The binder covered a largely helical surface of an IrrE N-terminal-like domain-containing protein from Corynebacterium, taking in the start of the chain, the first helix and neighbouring helices and loops. The binder was a nanobody (VHH), and both chains were numbered sequentially rather than by an antibody scheme. All structures and binding effects described here were computed, not measured.

Target sequence: MDLDKLADLIGVRVVETKDLHPSHAGMYIHRRRLILLRAGLDDWNRRSVFAHELAHAYYHDEKHGDPRIENRANRWAAQLLITEDDYRSAELIHGSHPGAIAHELGVNIDVVHTWCDIRIHAGASIPIKYQRES

Starting binder sequence: EVQLVESGGGLVQPGGSLRLSCAASGRTDSIFAMGWFRQAPGKGRELVASILRPGGSTYYPDSVEGRFTISRDNAKRMVYLQMNSLRAEDTAVYYCAALARLSSTSSAMYWGQGTQVTVSS

Predicted structure:
């Protein structure tokens, strides 16, 4: 998914800045329909953070730090960033190794974990490692 | 490959209403988002409404908020734009657009041919 095209279609402006709180790689300001991304993020981290902030734009989120809102954003971002075909192709190359799959797909490892968790609840086939975790 | 066909444009008096329709065909299961854009003579194309396929979240710019409503009918593969309280400044060619996901990192934007909306007394 081309995230810049999606931002344009949903009326969200994106700005890179050095002036974020050290604990935040990105932020969404609903009143301004503005995503702030920390300048200097590597490509896969930037893509993962950008998709997460787009989730807040999609849901019109105004609160920050609520675990339920953050989990919803993580799940939405994972489904945006990972297709089943691309996951299966990465798994064929690397096996059921989430770090290697994340590197292949250009996302943070947490995105891969979230995506796999969604598939378990949908009854879809998943890697053996994820199927056996409690 | 997505094809989009708009209909419902025409001439209307100020304060009137129109409903635009967009029929989608082809690989419509790949569509992530749809929207309506407009382009007035001598101006750039601007977004006036969008709707995301998952969950149906919508967006409107301030210029049309409260007057325009986007909706979808997935069974008929249709997207609609209900335009109320129309003004002369709403006169434009209106385009349906679809953002299709091709892969984890790529997408395509598809456009209809456009339908003319003219608001004149």

In the starting model, the binder's CDR1 and framework lay against the first helix, CDR2 met target Ile10 and Tyr58, and CDR3 surrounded target Met1. Each mutant was built from and compared with the best design so far, termed the incumbent.

L52I altered a CDR2 leucine that packed against target Ile10 and Tyr58. The mutant was predicted to grip the target more firmly than the starting design and became the incumbent. Ile52 kept both contacts, and binder Leu47 now also reached target Ile10. Moving the branch point without changing size probably improved the fit to this nonpolar patch.

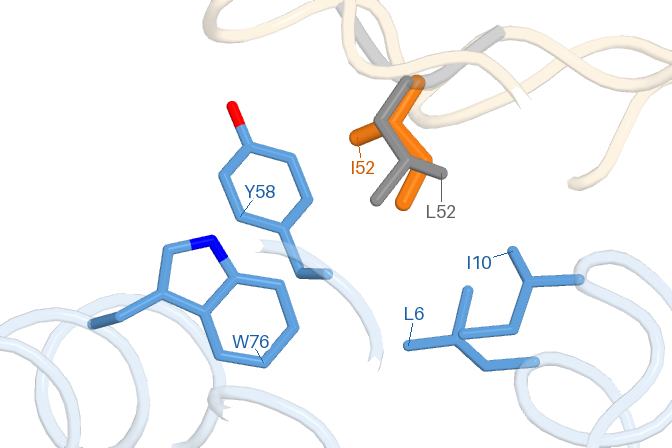
L52I beside target Ile10 and Tyr58, with the old side chain in gray, the new one in orange and target residues in blue. Only one of the repeated predictions is pictured each time, with dashes for its possible hydrogen bonds; only those that persist from model to model count as bonds in the text.

S104Y replaced a CDR3 serine that hydrogen-bonded, through backbone or side chain, to target Met1, Arg47, Leu81, Thr83 and Asp86. It was a large predicted loss for binding, and no reliable complex emerged. A phenol ring probably could not fit where the small hydroxyl had been.

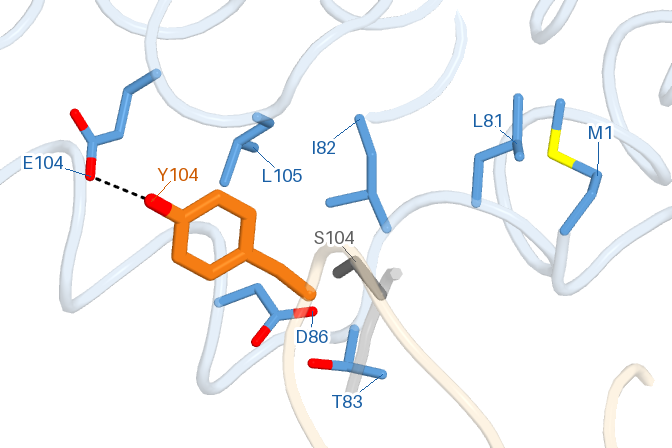
S104Y with target Met1, Leu81, Thr83 and Asp86.

F32Y+P54D changed a CDR1 phenylalanine resting on target Met1, Leu6 and Leu80, and a CDR2 proline whose backbone hydrogen-bonded to target Tyr58. Per the model, binding moved sharply downward, with no dependable placement of the binder. A hydroxyl among nonpolar residues may have been costly, but its effect could not be separated from that of the aspartate.

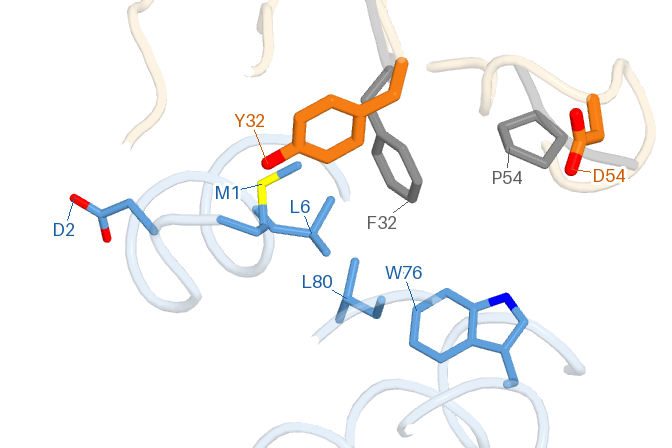
F32Y+P54D overlaid on the earlier pose, with target Met1, Leu6 and Leu80.

P54R+Y59F replaced the same proline and a CDR2 tyrosine that lay against target Ile10, Gly11 and Arg33. The pair was expected to raise affinity and was carried forward. Arg54 kept the backbone bond and added a hydrogen bond to target Gln79. Phe59 packed on target Ile10, Ala57, Tyr58 and His60, while binder Glu65 formed a salt bridge with target Arg33. Losing the hydroxyl may have let the ring settle differently, although neither replacement was tested alone.

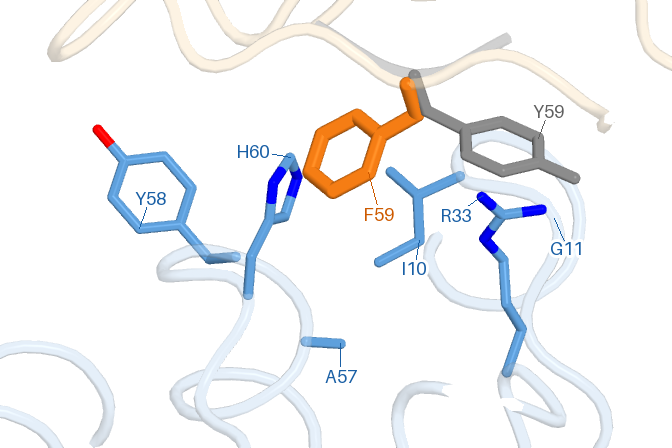
Y59F with target Ile10, Arg33, Ala57, Tyr58 and His60.

S103H+T105R changed a CDR3 serine paired backbone to backbone with target Met1, and a threonine that only grazed target Met1, Asp2, Arg47 and Leu105. In silico, affinity was essentially unaltered, so the incumbent stayed. His103 preserved the pairing, which needed no particular side chain. Binder Arg105 packed on target Leu105 but brought its positive charge near target Arg47, and the Glu65 salt bridge was lost. These effects may have cancelled.

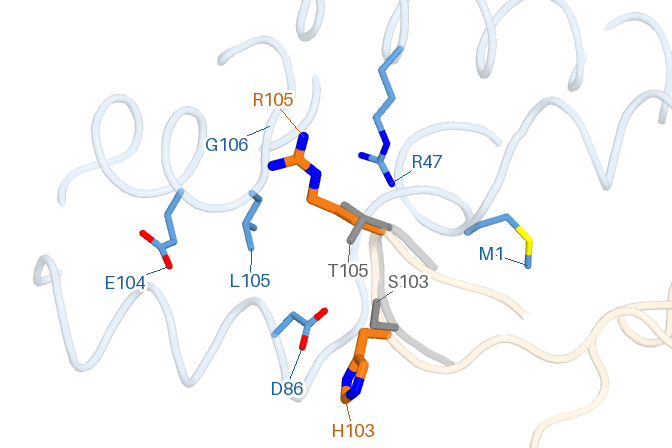
S103H+T105R with target Met1, Arg47 and Leu105.

F32D+S104Y altered both the binder phenylalanine on target Met1, Leu6 and Leu80 and the serine bonded to target Thr83 and Asp86. Swapped into the incumbent, the pair severely impaired predicted binding and left no credible pose. S104Y had already done this alone, so the cost of placing a carboxylate among nonpolar residues remained undetermined.

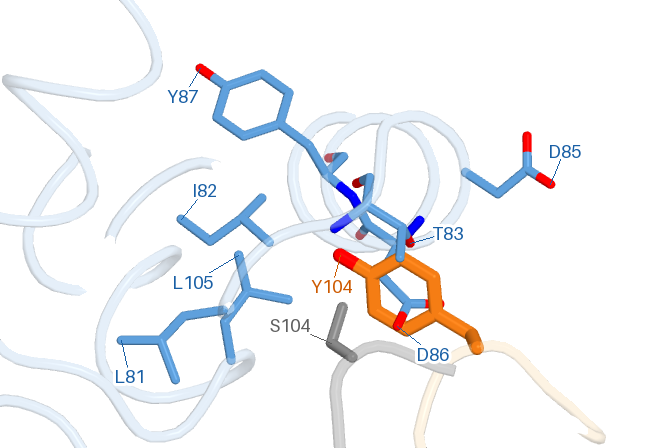
S104Y overlaid on the earlier pose, with target Leu81, Thr83 and Asp86.

I52V+S107Q shortened the binder isoleucine on target Ile10 and Tyr58, and enlarged a CDR3 serine that touched target Met1 and hydrogen-bonded to the Asp2 backbone. The mutant was predicted to hold the target far less firmly and could not be placed with confidence. Valine may have underfilled its site, or glutamine may have crowded the start of the target chain.

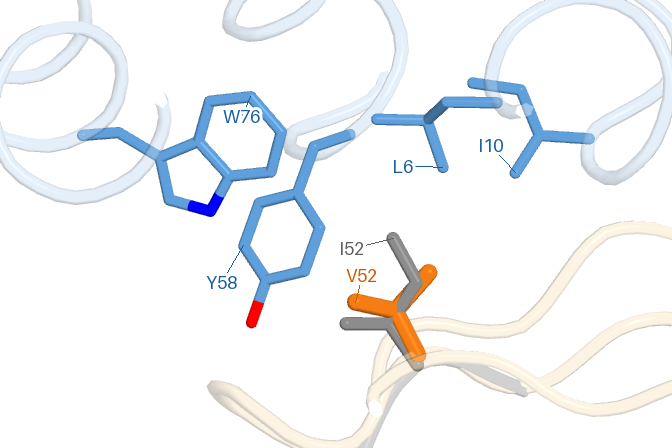
I52V overlaid on the earlier pose, with target Ile10 and Tyr58.

I52W+T105Y put aromatic rings in place of that isoleucine and the lightly engaged binder Thr105. This was a large computed loss for binding. Trp52 touched target Leu6 and Trp76 as well as Ile10 and Tyr58, and Tyr105 packed on target Leu105 and bonded to the target Glu104 backbone. However, binder Phe59 shifted from target Tyr58 and His60 toward Gly11 and Arg33, and the Glu65 salt bridge disappeared. The added bulk may have disturbed better packing than it supplied.

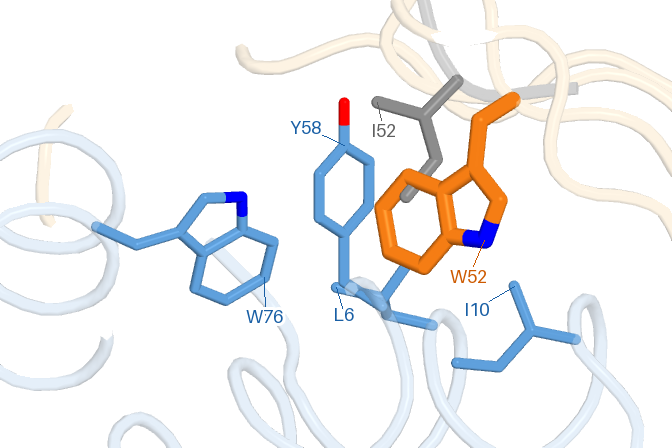
I52W with target Leu6, Ile10, Tyr58 and Trp76.

M34A+S104M changed a CDR1 methionine in marginal contact with target Leu9, along with the extensively hydrogen-bonded binder Ser104. Modelled binding fell steeply. Ala34 remained marginal. Met104 kept backbone bonds to target Met1 and Arg47 and packed on Asp86 and Leu105, but the hydrogen bonds to Thr83 and Asp86 were gone. Binder Arg101 and Ser107 also lost contacts. The missing hydroxyl was a plausible cause, although M34A may have weakened the nanobody core.

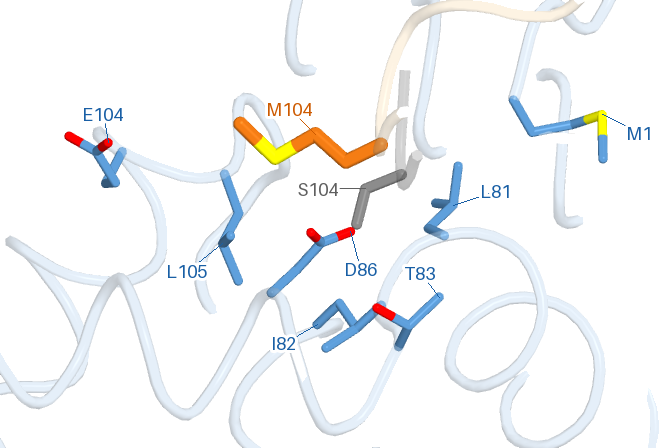
S104M with target Met1, Thr83, Asp86 and Leu105.

G35N added a side chain to a CDR1 glycine that only brushed target Leu9. It was expected to lower affinity greatly, and no trustworthy complex was obtained. The sparse contacts did not explain this, but glycine may have left room that Leu9 or neighbouring binder residues needed.

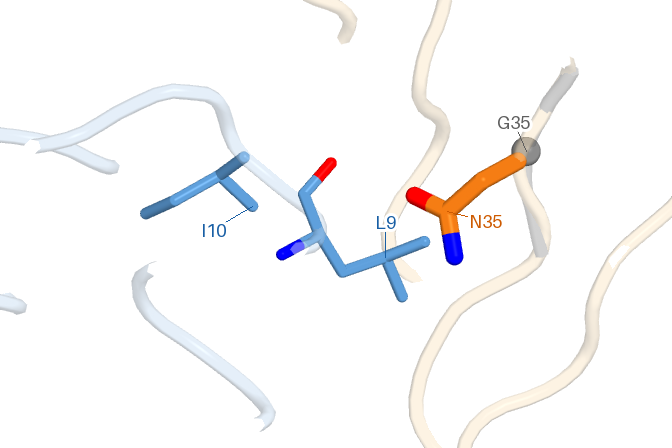
G35N overlaid on the earlier pose, with target Leu9 and Ile10.

L99Q replaced a CDR3 leucine packed against target Met1, Lys5, Leu6 and Leu9. In silico, affinity dropped markedly. The binder shifted, Gln99 retained only target Leu6, and binder Phe32 left target Met1, Leu6 and Leu80 for Tyr58 and Trp76. A polar amide apparently could not substitute for leucine in seating the binder on the first helix.

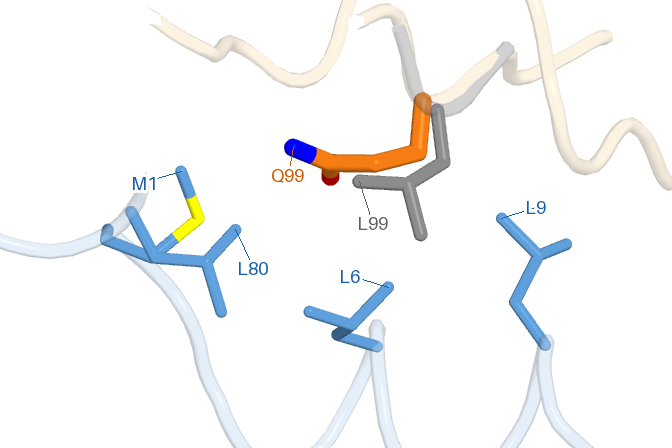
L99Q with target Met1, Leu6 and Leu9, the old binder overlaid on the new pose.

I52N exchanged the binder isoleucine on target Ile10 and Tyr58 for a polar residue of similar size. The replacement strongly impaired computed binding, and the binder found no well-defined position. Burying an amide against this patch probably cost its hydration without providing hydrogen-bond partners.

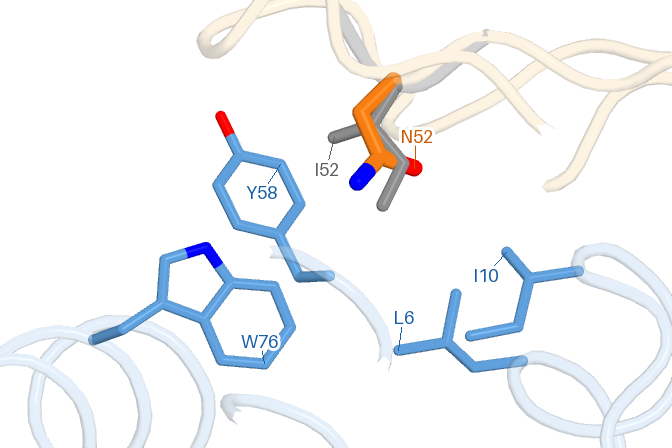
I52N overlaid on the earlier pose, with target Ile10 and Tyr58.

T105I+S107Y changed the peripheral binder Thr105 and the serine beside target Met1 and Asp2. The mutant was predicted to grip the target much less firmly and gave no reliable pose. Since position 105 had accepted arginine, crowding by Tyr107 seemed the likelier cause, though it was not isolated.

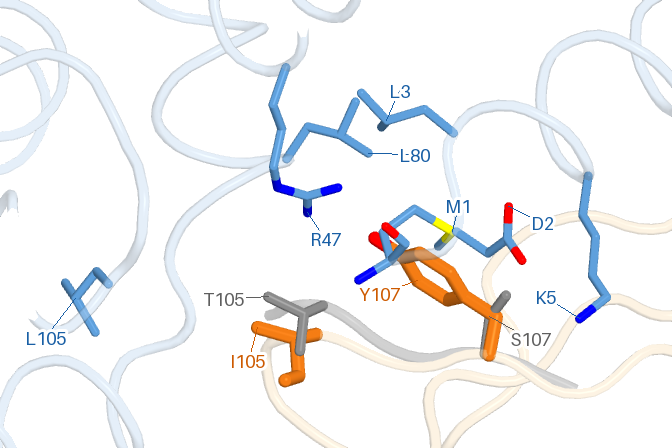
T105I+S107Y overlaid on the earlier pose, with target Met1, Asp2, Arg47 and Leu105.

S50G+T105S trimmed that threonine and a CDR2 serine that both packed on target Leu9 and hydrogen-bonded to its backbone. The pair was a major predicted loss for binding, with no convincing complex. Glycine could supply neither side-chain interaction with Leu9, which probably mattered more than the conservative change at position 105.

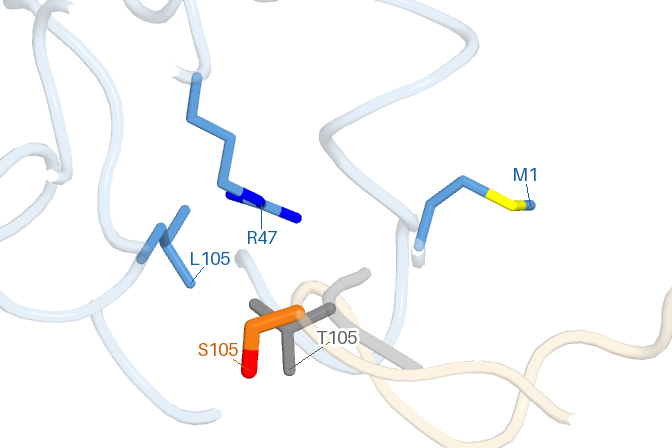
T105S with target Met1, Arg47 and Leu105.

S103V+S104L made nonpolar the adjacent binder serines that paired with the target Met1 backbone, the second of which also bonded to target Thr83 and Asp86. Per the model, binding moved far downward, and the binder's placement was uncertain. Valine may have contributed, but leucine, like tyrosine and methionine before it, probably could not reproduce the close polar fit of Ser104.

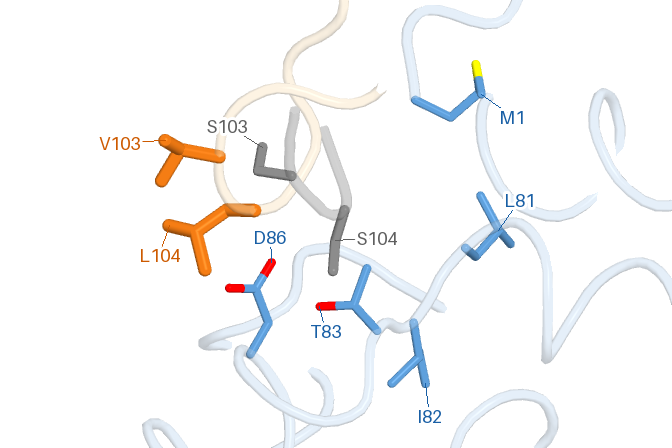
S103V+S104L overlaid on the earlier pose, with target Met1, Thr83 and Asp86.

R53P+S57A changed a CDR2 arginine with no persistent target contact, and a serine that packed on target Tyr58 and hydrogen-bonded to its backbone. The pair was expected to raise affinity and became the incumbent. Pro53 likewise stayed off the target, and binder Ala57 kept the packing without the hydrogen bond. The contacts did not account for the gain. Proline may have stiffened the loop, or alanine may have suited the aromatic neighbour better.

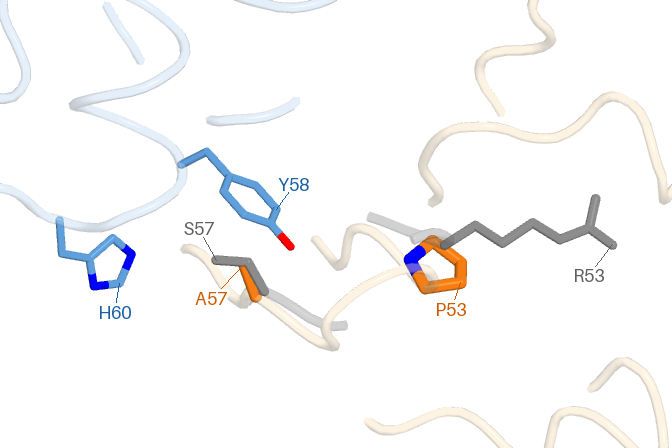
R53P+S57A with target Tyr58 and His60.

F59V reduced the binder phenylalanine that spanned target Ile10, Tyr58 and His60. In silico, affinity decreased substantially. Val59 reached only Ile10, and the Glu65 salt bridge was lost. Valine was probably too short to cover a surface that a ring could span.

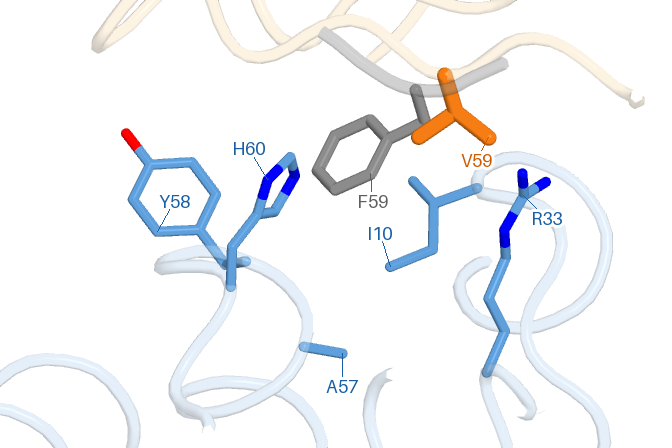
F59V with target Ile10, Arg33, Tyr58 and His60.

The best design overall thus carried L52I+R53P+P54R+S57A+Y59F, all in CDR2. It was predicted to bind far better than the starting design, and its interface was modelled with confidence.

Final binder sequence: EVQLVESGGGLVQPGGSLRLSCAASGRTDSIFAMGWFRQAPGKGRELVASIIPRGGATFYPDSVEGRFTISRDNAKRMVYLQMNSLRAEDTAVYYCAALARLSSTSSAMYWGQGTQVTVSS

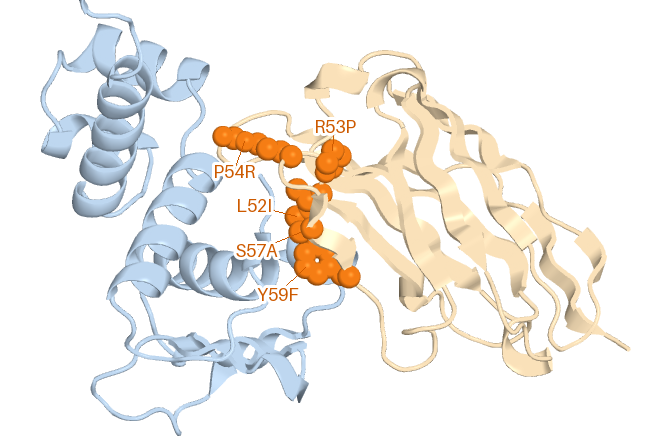
The whole final complex, with the target in pale blue, the binder in pale orange and side chains that differ from the start as orange spheres.

Taken together, the predictions favored nonpolar cover for the target's first helix and its surroundings. Binder Leu99 and Phe32 lay on target Met1 and Leu6, while binder Ala33, Phe37, Leu47 and Ser50 surrounded target Leu9, with Ser50 also bonding to its backbone. Near target Ile10 and Tyr58, the preference was for a medium-sized aliphatic residue at binder position 52, best isoleucine, and an aromatic ring at 59. Pro53, Arg54 and Ala57 belonged to favored pairs, but their individual contributions were unresolved.

Around target Met1, Thr83 and Asp86, the models favored a close hydrogen-bond network, formed by the CDR3 backbone, Arg101 and small serines at binder positions 104 and 107. They argued against polar amides at binder positions 52 and 99, a short side chain at 59, larger residues at 104 and asparagine in place of Gly35. On weaker evidence from paired replacements, they also disfavored added polarity at 32, loss of the hydroxyl at 50, valine or tryptophan at 52 and added bulk at 107.